Side-chain swaps in a minibinder against a Geomonas methyltransferase

The surface covered by this binder combined a short strand and loop near the target's amino terminus with the exposed faces of two helices, one in the middle of the chain and one near its end. The target was methylated-DNA--protein-cysteine methyltransferase, a DNA repair protein, from Geomonas. The 80-residue minibinder met it mainly through its own second and third helices.

Target sequence: MNLYRTTWLSPVGPLHLLADDDHLLCLAFDQNLEAILLRLNGSLARLEENPILTLACGELTEYFAGSRTTFTVPIAPKGTEFQLRAWEALRRIPYGTTVSYQAQAREVGTAGAVRATGSANGRNPIAIIVPCHRVVRSDGGIGGYAGGISVKVQLLELEACSRKS

Starting binder sequence: SRAEREFRALFEETLRALDRARPEEYAEILRAFFREALRLLRGMGASEDFNIAFATFMTMMFLEVQRRAREAERRARRRR

Modelled complex:
């Protein structure tokens, strides 16, 4: 299986994408890139687009235009069993909505593991498409975000404003 | 429409900024455009015309930035 990598200039900063022949493996912000490349051996990736990267970038264009609410690009995030369950719970959060960390932990089947759930979200390898930006604190506080809090606010604002169309 | 006029003004201002910019500045200019476009979207409320104008100008700006970035990369490669 070949590895492919590209950098996509997004409205919230450069995004770095890594794919194999069949799935998107990574969508990361600048500050996360080094750690994710190390974890996924992404330094071996060719700096060229493949059909998966082309599809992902096209869907991201539509997302930032407020026109796309769900993604169809195939993804294959890698992680522990707990991480995979946490990220799968994220994928079920509807566009334009948010849930609390406690609600996510409950869906994962470990209602008492709020801190571990937040840690798994911070290690999300496929930002935006696996929507960890949609998880907020139960008191209404924004919480952390790998791309920075200002990006999290912008993604939530985009989704909130566009959902009513 | 009012939404279209405001987004067009922002779009044209941003194109002028891109014309003066170095390629390494494109990401920040696009971020500034997005920030202002979201401010307009929030301030205008949710209407079909407003959402269409946002989608139109966001798509146009994104395609233009990508086009300019690819052209700059081709020029840098030719110098080698």
């Amino acid at each position: 299986m070949n590895l492919y990598r590209t950098t996509w200039l997004s409205p919230v900063g450069p995004l770095h994408l890594l794919a194999d022949d069949d799935h998107l493996l990574c969508l990361a912000f600048d500050q996360n890139l080094e750690a994710i490349l190390l974890r996924l051996n992404g330094s071996l990736a060719r700096l060229e687009e493949n059909p998966i990267l082309t599809l992902a970038c096209g869907e991201l264009t539509e997302y930032f235009a407020g026109s796309r609410t769900t993604f169809t690009v195939p993804i294959a995030p890698k992680g522990t069993e707990f991480q995979l369950r946490a990220w799968e719970a994220l994928r079920r959060i509807p566009y334009g909505t948010t849930v609390s960390y406690q609600a996510q932990a409950r869906e994962v089947g470990t209602a008492g593991a709020v801190r571990a759930t937040g840690s798994a979200n911070g290690r999300n390898p496929i930002a935006i498409i696996v929507p960890c930006h949609r998880v907020v604190r139960s008191d209404g506080g924004i919480g952390g975000y790998a791309g920075g809090i200002s990006v999290k606010v912008q993604l939530l604002e985009l989704e909130a404003c566009s959902r009513k169309s | 429409s009012r939404a279209e006029r405001e987004f067009r003004a922002l779009f044209e201002e941003t194109l002028r900024a891109l014309d003066r910019a170095r390629p390494e500045e494109y990401a920040e200019i696009l971020r500034a455009f997005f920030r202002e476009a979201l401010r307009l979207l929030r301030g205008m409320g949710a209407s079909e015309d407003f959402n269409i104008a946002f989608a139109t100008f966001m798509t146009m700006m994104f395609l233009e930035v990508q086009r300019r970035a690819r052209e700059a990369e081709r020029r840098a490669r030719r110098r080698r």

Every structure and every effect on binding described here came from computation, and none was measured in an experiment. Each trial made one swap in the working design, meaning the best variant up to that point.

Trial 1 put methionine in place of Arg31, on the binder's second helix, and ranked better. Both side chains lay against Val12 and Gly13 in the target's loop. Those residues offer no charge to complement an arginine, so a flexible, nonpolar side chain probably suited them better. Met31 entered the working design.

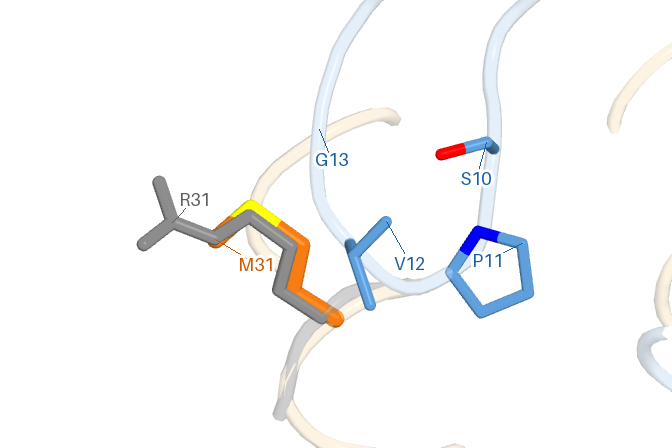
Methionine (orange) in place of binder Arg31 (gray), with target Ser10, Pro11, Val12 and Gly13 in blue. These views use one predicted model apiece and draw its polar contacts as dashes; the text counts only contacts that most of the models share.

In trial 2, arginine in place of Asn51, on the third helix, was predicted to be beneficial. The asparagine had only grazed target Cys161, Ser162 and Arg163, whereas the longer arginine rested against Ser162. Binder Ala46 also gained contact with target Cys161. The extra reach may have helped seat this end of the interface, and Arg51 was kept.

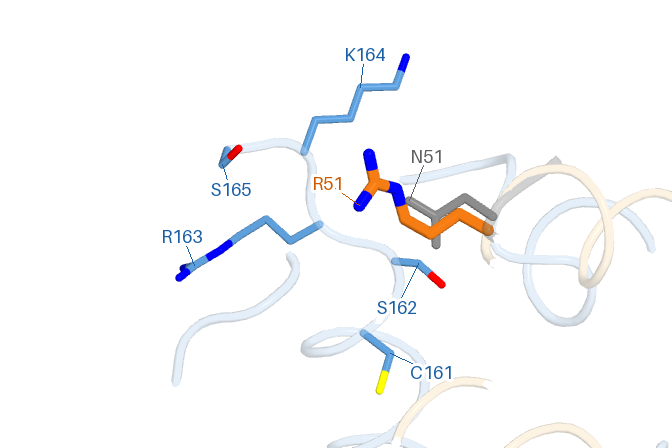
Arginine in place of binder Asn51, with target residues Cys161 through Ser165.

Trial 3 placed methionine in place of Arg51 and ranked far worse. Where the arginine had met target Ser162, the variant had no reliably predicted binding arrangement, so its contacts could not be read. One possibility is that this position needed a polar end group. Arg51 stayed.

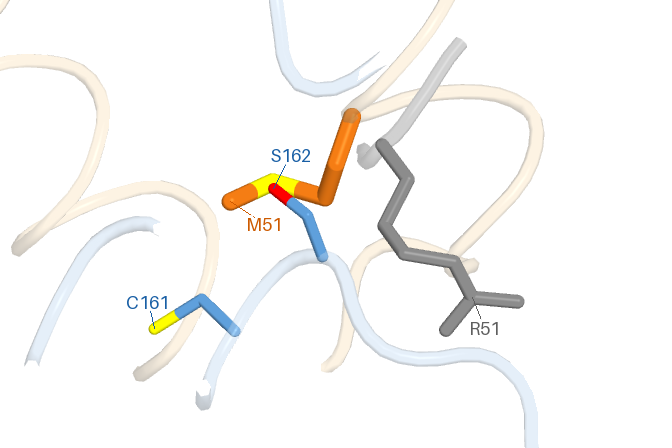
Methionine in place of binder Arg51, overlaid on the earlier design's pose, with target Cys161 and Ser162.

Leucine in place of Met31, in trial 4, was predicted to be strongly deleterious. Leucine gave up methionine's contact with target Val12 and Gly13 and only brushed Pro11 and Gln154. Binder Phe34 also lost target Gln154, and new contacts from binder Leu30 and Gln66 to target Leu9 did not compensate. Since both side chains are nonpolar, shape was the likely difference: branched leucine may not lie along the loop as slender methionine can. Met31 was retained.

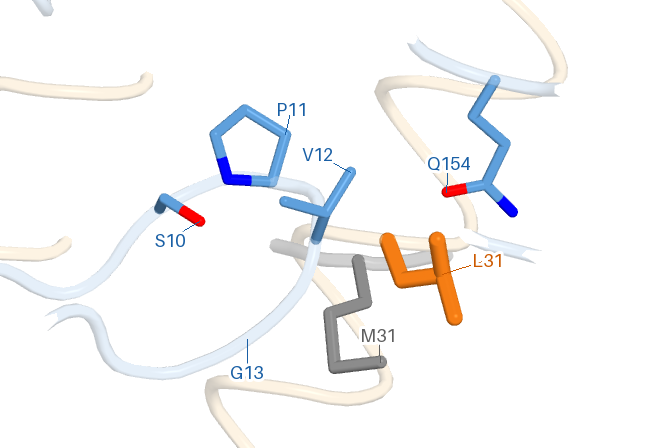
Leucine in place of binder Met31, with target Ser10 through Gly13 and Gln154.

Trial 5, tyrosine in place of Ala46 in the loop between the binder's second and third helices, ranked worse. The ring touched target Cys161, just as alanine had. Binder Gln66 gained a hydrogen bond to the backbone of target Leu9, but binder Leu38, Arg42 and Phe62 lost contact with target Gln154, Cys161 and Phe64, respectively. The added bulk seemed to disturb the wider fit without finding a new partner, and the swap was dropped.

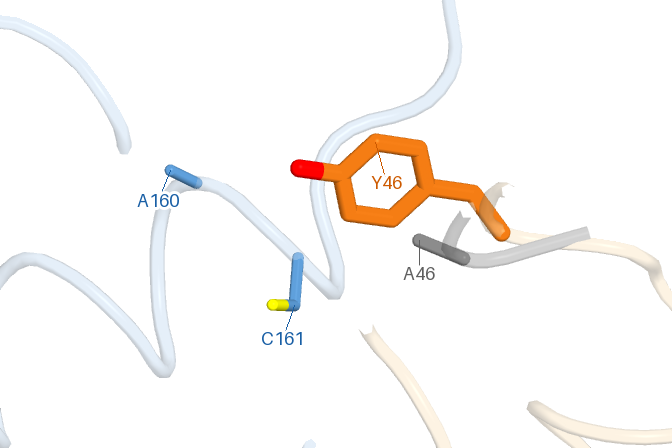
Tyrosine in place of binder Ala46, with target Ala160 and Cys161.

Trial 6 introduced isoleucine in place of Phe62, on the third helix, and was predicted to be beneficial. Isoleucine kept the contacts with target Trp8, Pro11 and Thr61 but not Phe64, and binder Met58 lost target Pro11. In exchange, binder Val65 met target Leu9, while binder Gln66 lay against target Trp8 and hydrogen-bonded to the Leu9 backbone. A smaller hydrophobic side chain may have let the helix settle closer to the target's strand. Ile62 joined Met31 and Arg51 in the working design.

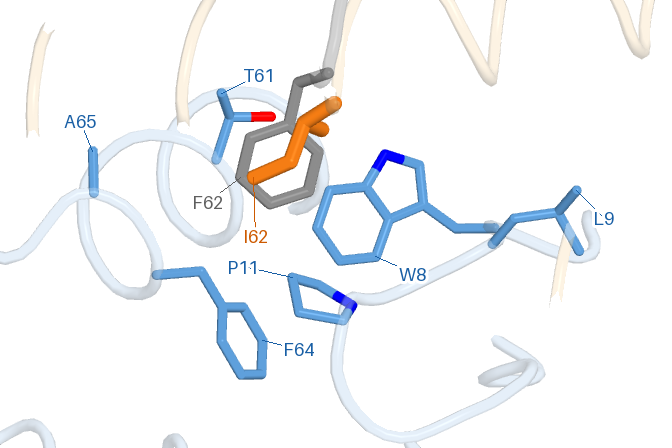
Isoleucine in place of binder Phe62, with target Trp8, Leu9, Pro11, Thr61, Phe64 and Ala65.

In trial 7, glutamate in place of the neighboring Leu63 was predicted to be neutral. Leucine had made only glancing contact with target Thr61, and glutamate found no consistent partner. A position so peripheral could presumably leave a charge in water at little cost. The swap was not adopted.

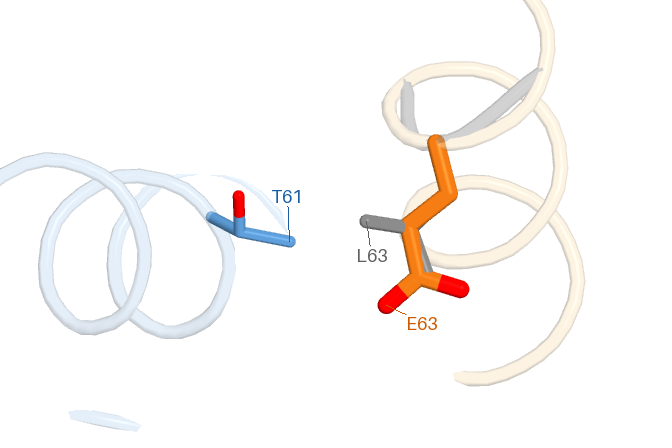
Glutamate in place of binder Leu63, with target Thr61.

Trial 8 tested methionine in place of Arg51, now alongside Ile62, and ranked far worse. With the arginine that met target Ser162 gone, the binder again could not be placed on the target with confidence. The change at position 62 had evidently not made methionine tolerable here, and Arg51 remained.

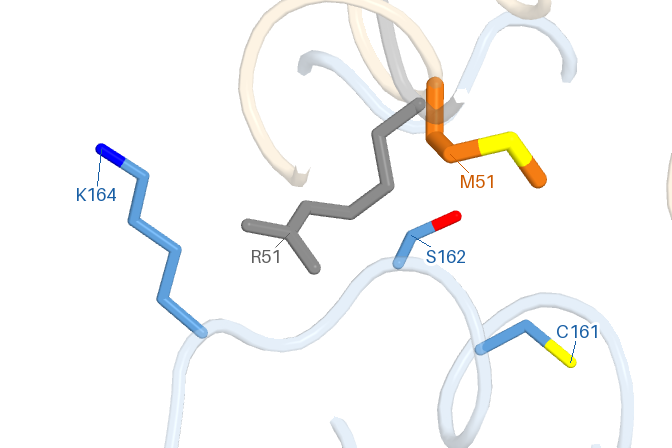
Methionine in place of binder Arg51, overlaid on the earlier design's pose, with target Cys161, Ser162 and Lys164.

With valine in place of Leu38, on the second helix, trial 9 ranked about level with the working design. Leucine had rested on target Gln154 and Leu158, while the shorter valine merely skimmed Glu157. Binder Phe34 lost target Gln154 as binder Arg35 picked it up, which may have offset some of the lost packing. Leu38 was kept.

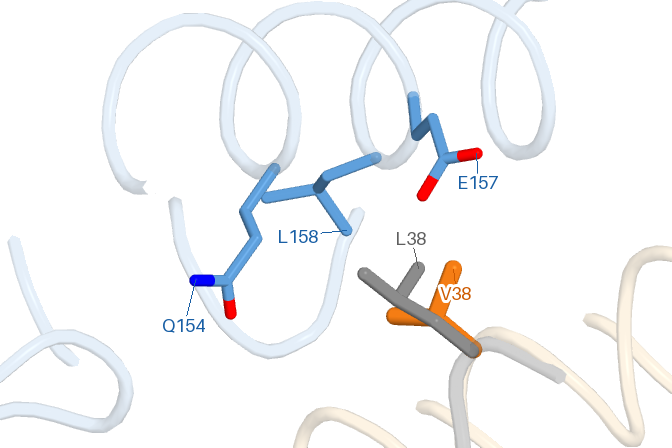
Valine in place of binder Leu38, with target Gln154, Glu157 and Leu158.

Trial 10 put tryptophan in place of Met31 and was predicted to be strongly deleterious. The binder shifted on the target, and tryptophan made no lasting contact to replace methionine's with target Val12 and Gly13. Binder Phe34, Arg42 and Arg51 came away from target Gln154, Cys161 and Ser162, respectively. The large, rigid ring probably could not fit against the loop in the original arrangement. Met31 stayed.

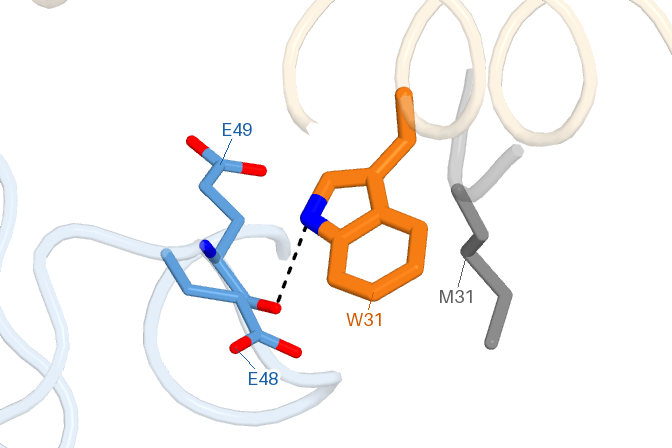
Tryptophan in place of binder Met31, with the earlier binder overlaid on the new pose and target Glu48 and Glu49 drawn.

Glycine in place of Thr59, on the third helix, was predicted to be neutral in trial 11. Either residue sat just at the fringe of target Thr61 and Ala65, so there was little to lose. Binder Met58 gained contact with target Pro11, and binder Leu63 with target Thr61, although glycine's general tendency to loosen helices may have counted against such gains. The working design kept Thr59.

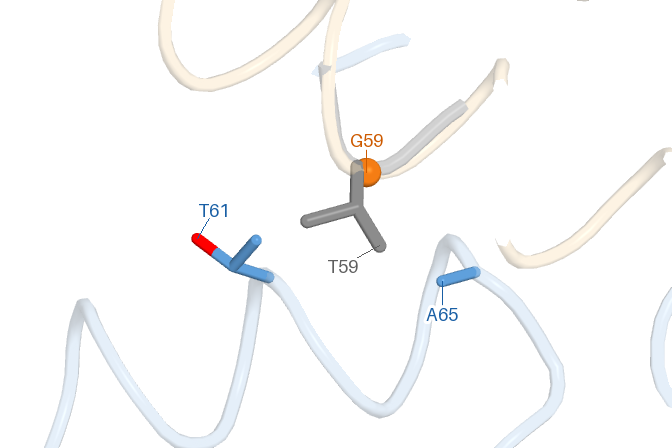
Glycine in place of binder Thr59, with target Thr61 and Ala65.

In trial 12, arginine in place of Ala55, one helical turn earlier, left the ranking about the same. Alanine had sat against target Ala65, and arginine reached to Ser67 in the adjoining loop instead. One contact was apparently traded for another of similar worth, and Ala55 was retained.

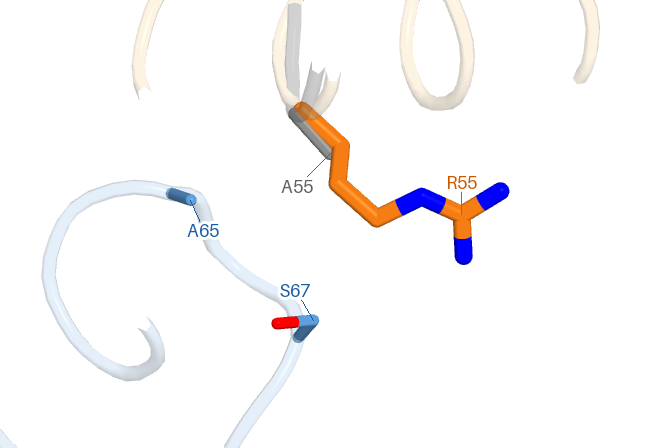
Arginine in place of binder Ala55, with target Ala65 and Ser67.

Trial 13, tyrosine in place of Phe54 on the third helix, was predicted to be neutral. The ring still lay against target Ala65 and Leu158, and tyrosine added a hydrogen bond to the backbone of target Phe64. A hydroxyl must give up bonds to water to make such a contact, which may explain the absence of a net gain. Phe54 stayed.

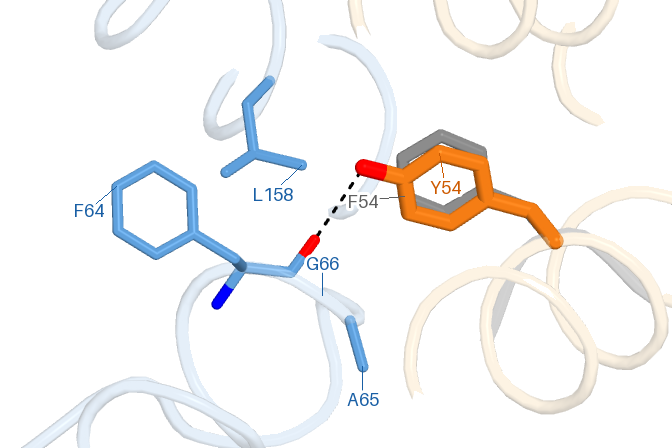
Tyrosine in place of binder Phe54, with target Phe64, Ala65, Gly66 and Leu158.

Alanine in place of Gln66, farther along the same helix, ranked about the same in trial 14. The swap removed the packing against target Trp8 and Leu9 and the hydrogen bond to the Leu9 backbone. Binder Arg70 also lost its salt bridge to target Glu49, while binder Met58 gained target Pro11. The contacts alone did not explain why these losses cost so little. Gln66 was kept.

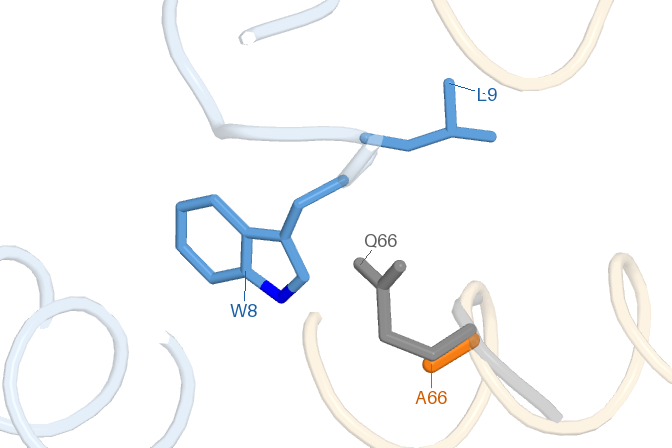
Alanine in place of binder Gln66, with target Trp8 and Leu9.

Trial 15 introduced leucine in place of Arg51 and ranked far worse. Arginine's contact with target Ser162 gave way to a complex too uncertain to interpret. Branched leucine thus fared like unbranched methionine, suggesting that their shared nonpolar character mattered more than their shape. The swap was discarded.

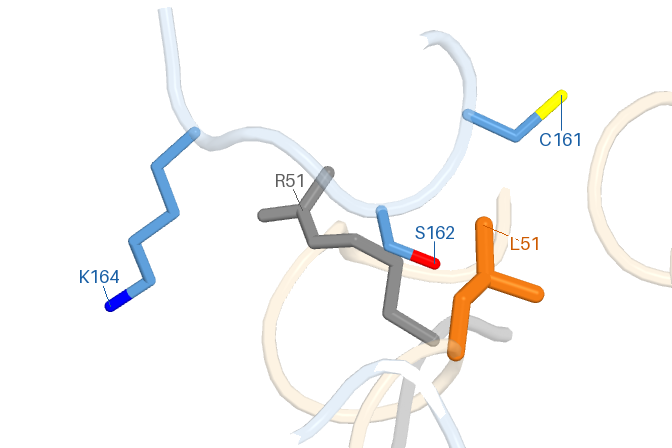
Leucine in place of binder Arg51, overlaid on the earlier design's pose, with target Cys161, Ser162 and Lys164.

In trial 16, asparagine in place of Arg51 restored the starting residue and was predicted to be neutral. Asparagine lost the contact with target Ser162 and only grazed Cys161. Arginine's advantage from trial 2 therefore did not reappear with Ile62 present. Taken together, the variants at this position pointed to a need for polarity more than for positive charge or the Ser162 contact itself. Arg51 remained.

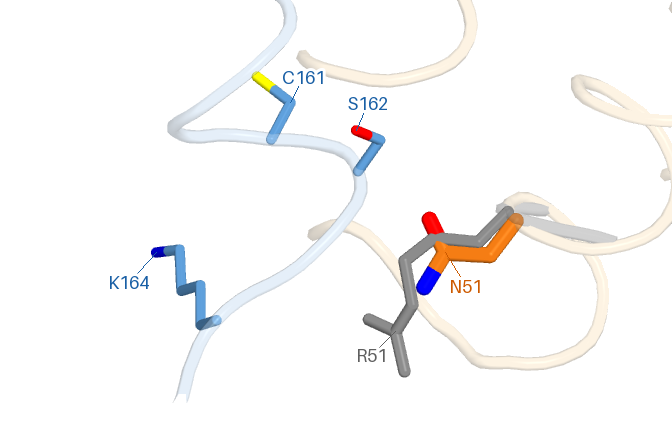
Asparagine in place of binder Arg51, with target Cys161, Ser162 and Lys164.

Trial 17 put glutamate in place of Gln66 and ranked about even with the working design. Glutamate lost glutamine's contacts with target Trp8 and Leu9 and sat near the similarly charged Glu49, while binder Met58 gained target Pro11. Water may have screened the repulsion, and the result agreed with the alanine swap in suggesting a tolerant position. The swap was not carried forward.

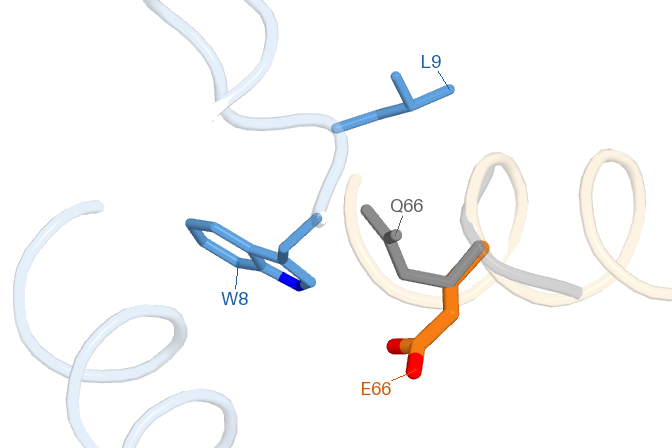
Glutamate in place of binder Gln66, with target Trp8 and Leu9.

The best design overall was the one from trial 6, carrying Met31, Arg51 and Ile62. It ranked far better than the start, and its interface was predicted with confidence.

Final binder sequence: SRAEREFRALFEETLRALDRARPEEYAEILMAFFREALRLLRGMGASEDFRIAFATFMTMMILEVQRRAREAERRARRRR

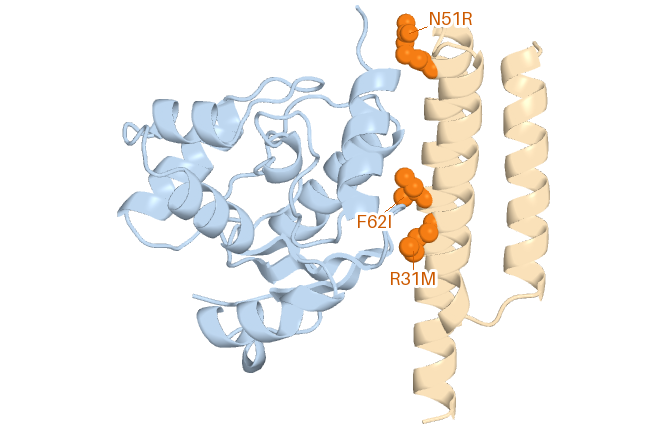
The final complex, with the target in pale blue, the binder in pale orange and the side chains that differ from the start as orange spheres.

Overall, the predictions favored a largely hydrophobic binder face with polar residues at its edges. At its center, binder Phe34 spanned target Pro11, Val12, Phe64, Gln154 and Leu158, supported by binder Leu30, Leu38, Leu41, Phe54 and Met58, while binder Arg42 formed a salt bridge with target Glu157. Of these, only positions 38 and 54 were varied, accepting valine and tyrosine, respectively, so the roles of the others rested on modelled contacts alone. Binder positions 55, 59, 63 and 66 tolerated the swaps tried without gaining from them.

At the sensitive binder positions, the predictions favored slender, flexible methionine at 31 against the target's loop, compact hydrophobic isoleucine over phenylalanine at 62, small alanine at 46, and a polar residue, arginine or asparagine, at 51. They argued against tyrosine at 46, and most strongly against leucine or tryptophan at 31 and methionine or leucine at 51.